# Recognizing a basic, helical surface on a MarR family regulator

How does a small protein hold on to a surface where charged and nonpolar groups lie side by side? On this target, a DNA-binding transcriptional regulator of the MarR family, a largely helical site mixes arginines and lysines with prolines, leucines and threonines. A binder must cover nonpolar atoms while compensating polar groups for the water they lose.

The target sequence is: MTAPPPPVGPENPVETATEDATENATENATENWLRLDTQICFSLHAASRAFNGVYRVILKDLGVTYPQYLVLLVLWEEGPLPVKKLGEHLRLDSGTLSPLLKRLETAGLVRRERSARDERSVEIRLTEKGTSLRARAQEVPRRILTATGFDPTEIGALRERLDELTAALDMAATEET

The starting minibinder, 68 residues long, is: QYLGLDEADFEAIFEEALLEAAEFGELSEDGIFYYFINVLKYNGFYDESYYDFLYREFKEFYDFYFNN

All structures and binding effects here are computed predictions, not experimental findings.

At the start, the binder's first helix and the preceding loop offer carboxylates to target Arg49, Arg56, Lys60 and Arg103. Helix 2 also reaches target Arg49 and Arg56, while helix 3 lays aromatic rings against target Pro99 and Arg103. Each mutant is made from, and compared with, the working design, meaning the best so far.

## 1. L19Q

L19Q, in helix 1, is predicted to be deleterious. Binder Leu19 rests against target Pro67 and Leu92, which glutamine only grazes. A polar amide probably makes a poor cover for this nonpolar patch, and leucine stays.

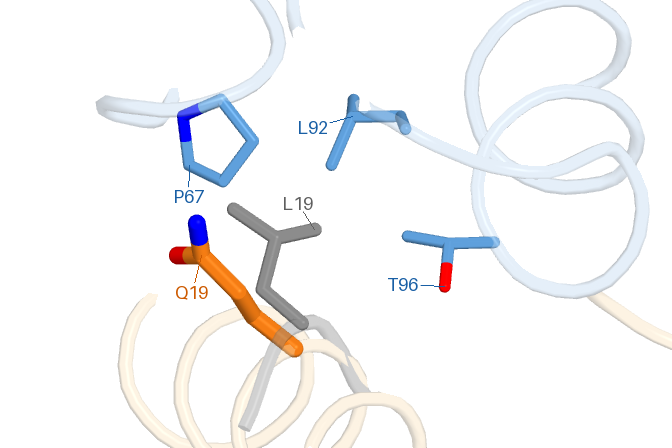
L19Q, with the old side chain gray, the new one orange and target Pro67, Leu92 and Thr96 blue. In every panel, a dashed line is a polar contact in that particular model; the discussion ignores those that don't recur across predictions.

## 2. E20R

Computed binding holds steady with E20R. This helix 1 position trades a salt bridge with target Arg49 for a hydrogen bond to target Ser48. Since even charge reversal is tolerated, the bridge appears replaceable. The edit is not kept.

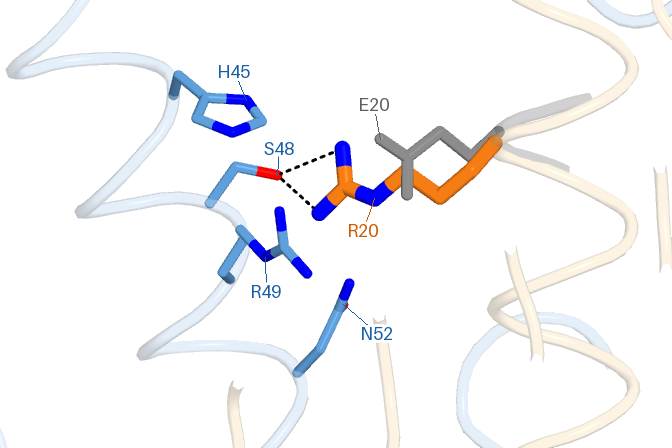
E20R beside target His45, Ser48, Arg49 and Asn52.

## 3. F45Q

The loop edit F45Q is predicted to be neutral. Neither ring nor amide makes a lasting contact with the target, and the working design is unchanged.

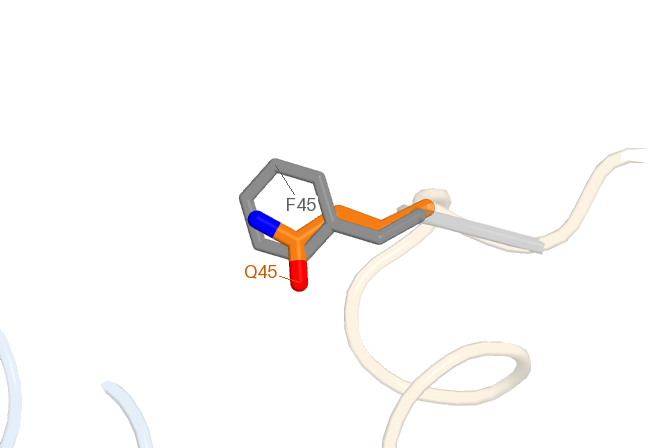
F45Q, with the old binder overlaid on the new pose and no target residue near enough to draw.

## 4. D9F, N43Y and Y65L

Together, D9F, N43Y and Y65L leave expected affinity about the same. In helix 1, Phe9 gives up a salt bridge with target Lys60 and leans on target Arg56. In helix 2, Tyr43 replaces a hydrogen bond to target Arg56 with one to the backbone of target Arg49, and lies against that residue and Gly53. In helix 3, Leu65 still covers target Pro99 and Arg103 and adds Lys102. Gains and losses may cancel, but this mutant cannot separate them and is set aside.

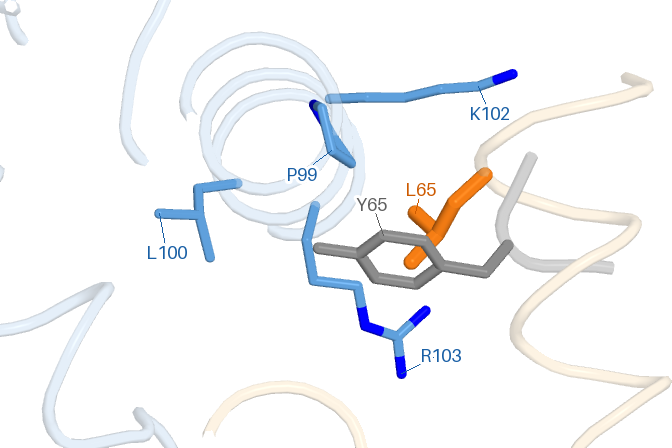
Y65L beside target Pro99, Leu100, Lys102 and Arg103.

## 5. L18Y

L18Y, in helix 1, is expected to enhance affinity. Binder Leu18 scarcely reaches target Thr96, whereas tyrosine lies against it and hydrogen-bonds to its backbone. The longer, rigid side chain plausibly supplies both contact surface and a well-placed hydroxyl. Elsewhere, target Arg56 leaves binder Glu16 and Asn43 to pair with binder Asp9. Tyr18 enters the working design.

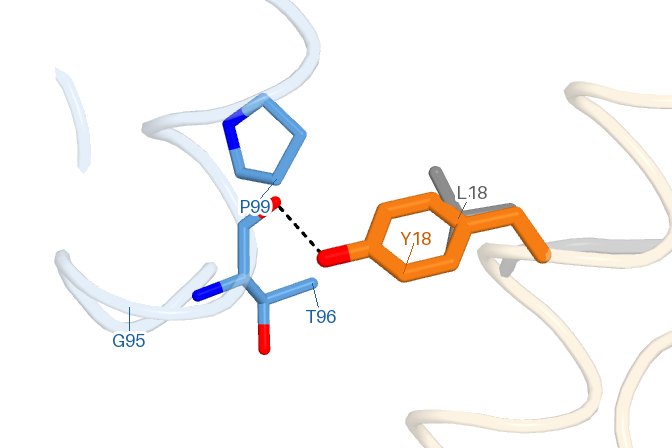
L18Y near target Gly95, Thr96 and Pro99, with the old binder overlaid on the new pose.

## 6. D30E

No appreciable change in binding is predicted for D30E. Neither the shorter nor the longer acid engages the target steadily from this helix 2 position, and binder Asp30 remains.

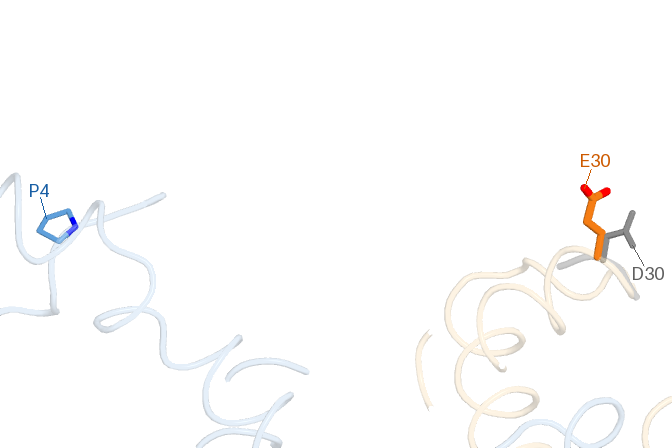
D30E with target Pro4.

## 7. N38E

N38E, in helix 2, is predicted to be neutral. Binder Asn38 has no stable partner on the target, and glutamate only brushes target Arg49, perhaps too lightly for their opposite charges to matter. The edit is dropped.

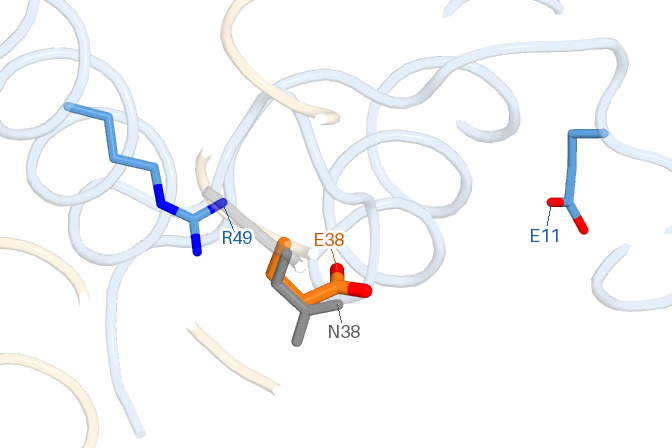
N38E with target Glu11 and Arg49.

## 8. N38S

With N38S, computed binding stays level. Serine forms a hydrogen bond to target Arg49 that asparagine lacks, but such a bond may do little more than replace one to water. Binder Asn38 is retained.

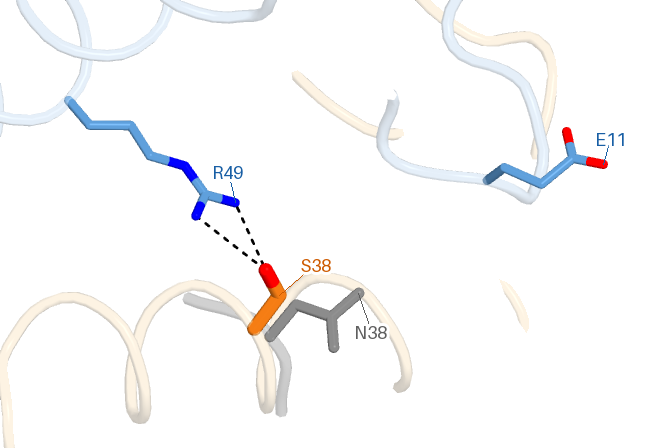
N38S with target Glu11 and Arg49.

## 9. Y55F

Y55F has no clear effect on predicted affinity. It removes a hydroxyl from a helix 3 position that has no persistent target contact with either ring, and it is not adopted.

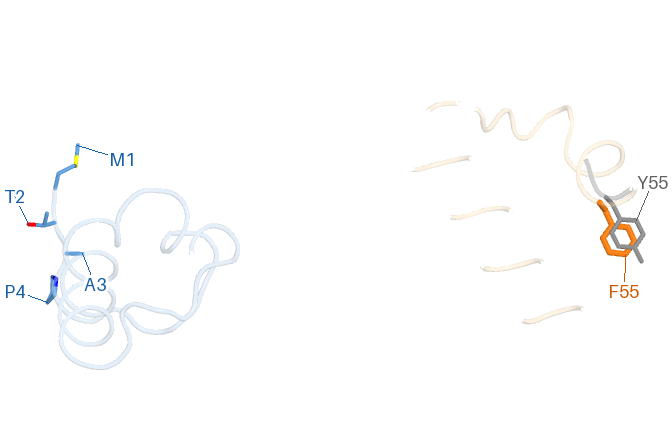
Y55F with target Met1, Thr2, Ala3 and Pro4.

## 10. L5W, Y65E and N68D

Combining L5W, Y65E and N68D brings a large predicted loss. Binder Trp5, in a loop, loses leucine's glancing contact with target Arg56. In helix 3, Glu65 forms a salt bridge with target Arg103 but abandons target Pro99. At the binder's end, Asp68 turns a faint contact with target Lys102 into a salt bridge.

The new ion pairs may fail to repay the lost nonpolar cover on Pro99, which both Tyr65 and Leu65 provide, though no single edit can be blamed. All three are discarded.

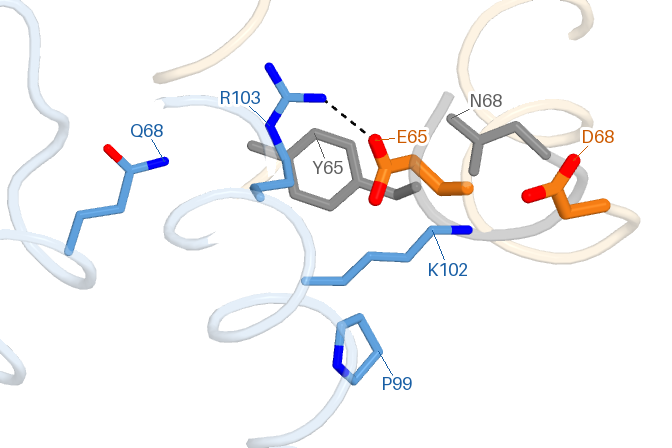
Y65E and N68D with target Gln68, Pro99, Lys102 and Arg103.

## 11. N43Y

Computed binding goes up with N43Y alone. Binder Asn43 has no steady target contact in the working design, but tyrosine lies against target Arg49 and Gly53 and hydrogen-bonds to the backbone of both. Glycine, lacking a side chain, probably lets the ring approach the helix closely. Binder Glu16 also pairs with target Arg49, and binder Leu19 reaches target Leu100.

The edit is kept. In mutant 4, the accompanying edits or the different background may have masked its benefit.

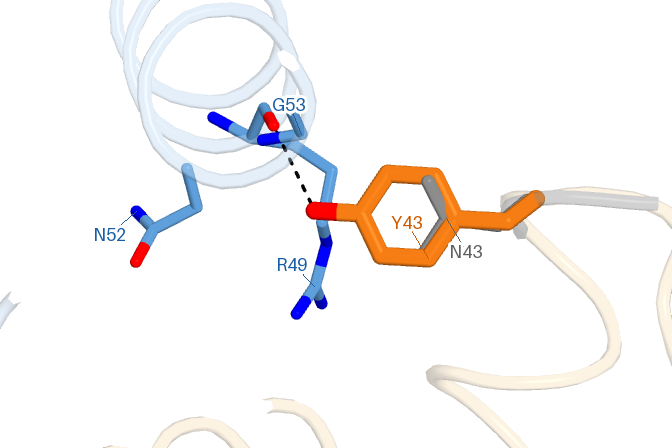
N43Y beside target Arg49, Asn52 and Gly53.

## 12. E16Q, F45Q and F66Y

E16Q, F45Q and F66Y together are expected to reduce affinity. In helix 1, Gln16 still touches target Asn52 but loses the salt bridge with target Arg49. Binder Gln45 hydrogen-bonds to target Arg56, which phenylalanine only skimmed, while Tyr66 in helix 3 loses contact with target Pro99. F45Q was neutral in an earlier background, so suspicion falls on the other two edits without distinguishing them. None is carried forward.

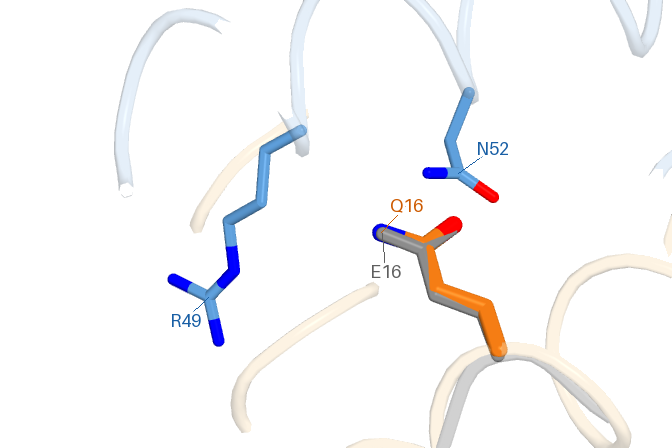
E16Q beside target Arg49 and Asn52.

## 13. A12S, Y18V and Y43F

Computed binding goes down sharply with A12S, Y18V and Y43F. In helix 1, Ser12 keeps alanine's contact with target Arg56 but not with Thr65. Binder Val18 hardly reaches target Thr96 and cannot bond to its backbone as tyrosine did. Binder Phe43 still covers target Arg49 and Gly53, but without the hydrogen bonds. Losing both tyrosine hydroxyls is a plausible cause, although the edits are not isolated. The mutant is rejected.

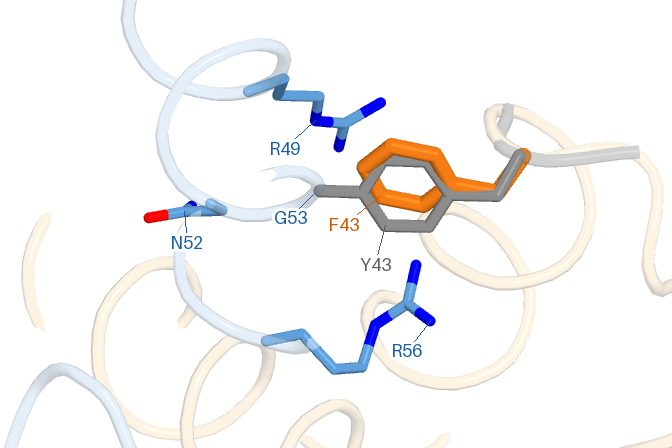
Y43F beside target Arg49, Asn52, Gly53 and Arg56.

## 14. L3K, E26Q and E60K

The loop edits L3K and E26Q, with E60K in helix 3, are predicted to be beneficial. None of these binder positions touches the target steadily before or after, so contacts do not explain the result. The edits make a very acidic binder less negative and might ease repulsion within it, but that is conjecture. All three join the working design.

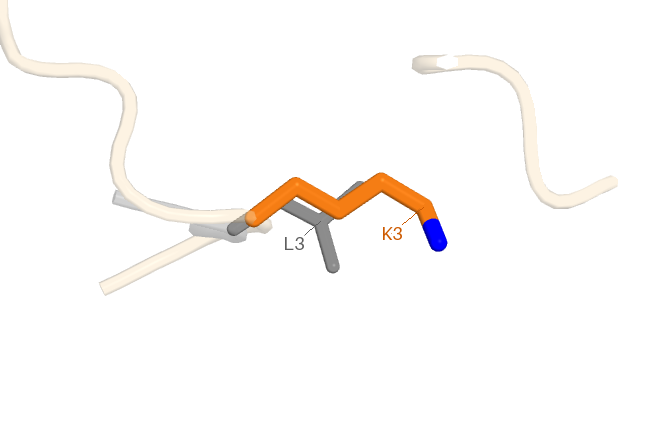
L3K, with no target residue near enough to draw.

## 15. Y18L

The reversion Y18L gives a predicted loss. Leucine keeps neither the contact with target Thr96 nor the bond to its backbone, mirroring mutant 5. Binder Tyr18 stays.

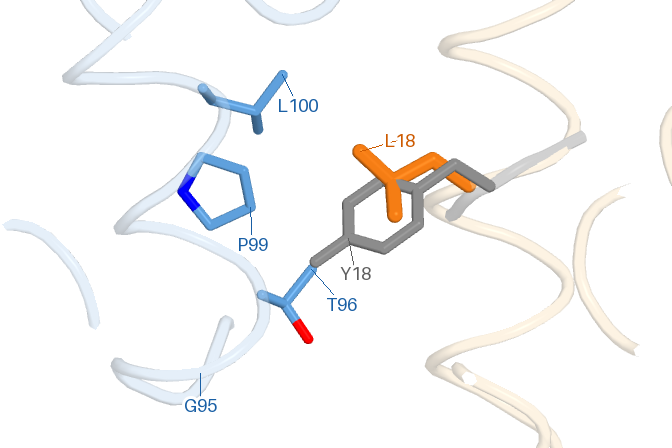
Y18L beside target Gly95, Thr96, Pro99 and Leu100.

## 16. Y18Q

Y18Q is predicted to be strongly deleterious. Glutamine preserves the hydrogen bond to the backbone of target Thr96 but loses the ring's close fit, and binder Leu19 shifts from target Leu92 to Thr96. Since glutamine fares worse than leucine, the bond alone seems insufficient, and nonpolar bulk probably matters too. Tyrosine is retained.

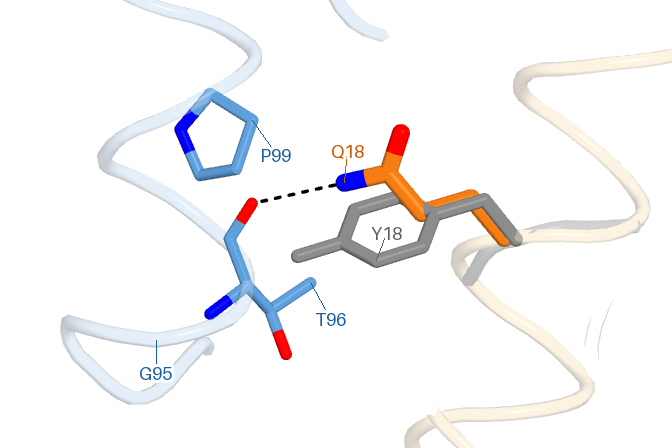
Y18Q beside target Gly95, Thr96 and Pro99.

## 17. E15F

E15F, in helix 1, is expected to reduce affinity. Binder Glu15 hydrogen-bonds to target Thr65 and Gln68 and lies against them and Leu100. Phenylalanine instead contacts target Pro99, Leu100 and Arg103. The new nonpolar contact apparently cannot make up for the lost hydrogen bonds, and glutamate stays.

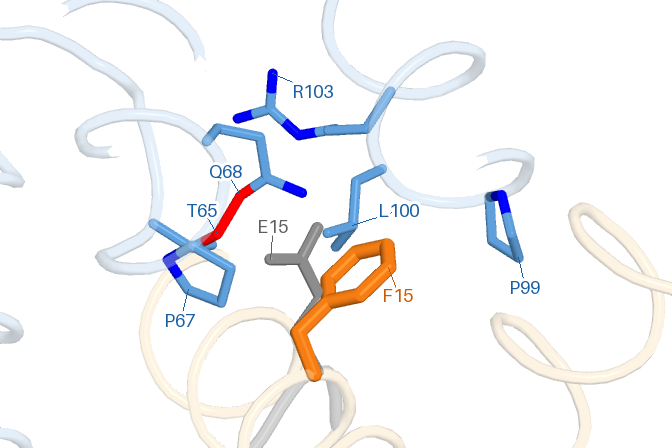
E15F among target Thr65, Pro67, Gln68, Pro99, Leu100 and Arg103.

## The final design

Mutant 14 is the best overall. It carries L3K, L18Y, E26Q, N43Y and E60K, for a large predicted gain over the start, and its interface is modelled with confidence.

Its sequence is: QYKGLDEADFEAIFEEAYLEAAEFGQLSEDGIFYYFINVLKYYGFYDESYYDFLYREFKKFYDFYFNN

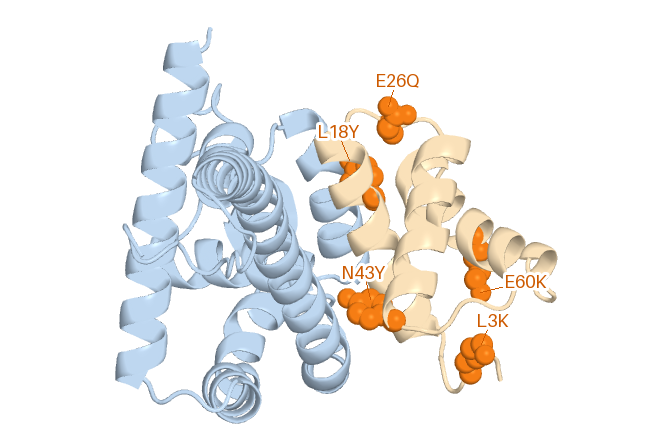
The final complex, with the target pale blue, the binder pale orange and side chains that differ from the start as orange spheres.

## What this target wants

The predictions favor tyrosines at binder positions 18 and 43, where ring contact combines with hydrogen bonding to the target backbone, at Thr96 for the former and at Arg49 and Gly53 for the latter. They also favor a nonpolar residue such as Leu19 against target Pro67 and Leu92, and a hydrogen-bond acceptor such as Glu15 facing target Thr65 and Gln68. Less certainly, because the evidence comes from combined edits, they favor nonpolar cover of target Pro99 from binder positions 65 and 66, an acid at 16, and less negative charge away from the interface.

They disfavor swapping the nonpolar bulk at binder positions 18 or 19 for an amide, or the polar group at 15 for a ring. Although the site is basic, extra salt bridges or hydrogen bonds do not by themselves ensure a predicted gain.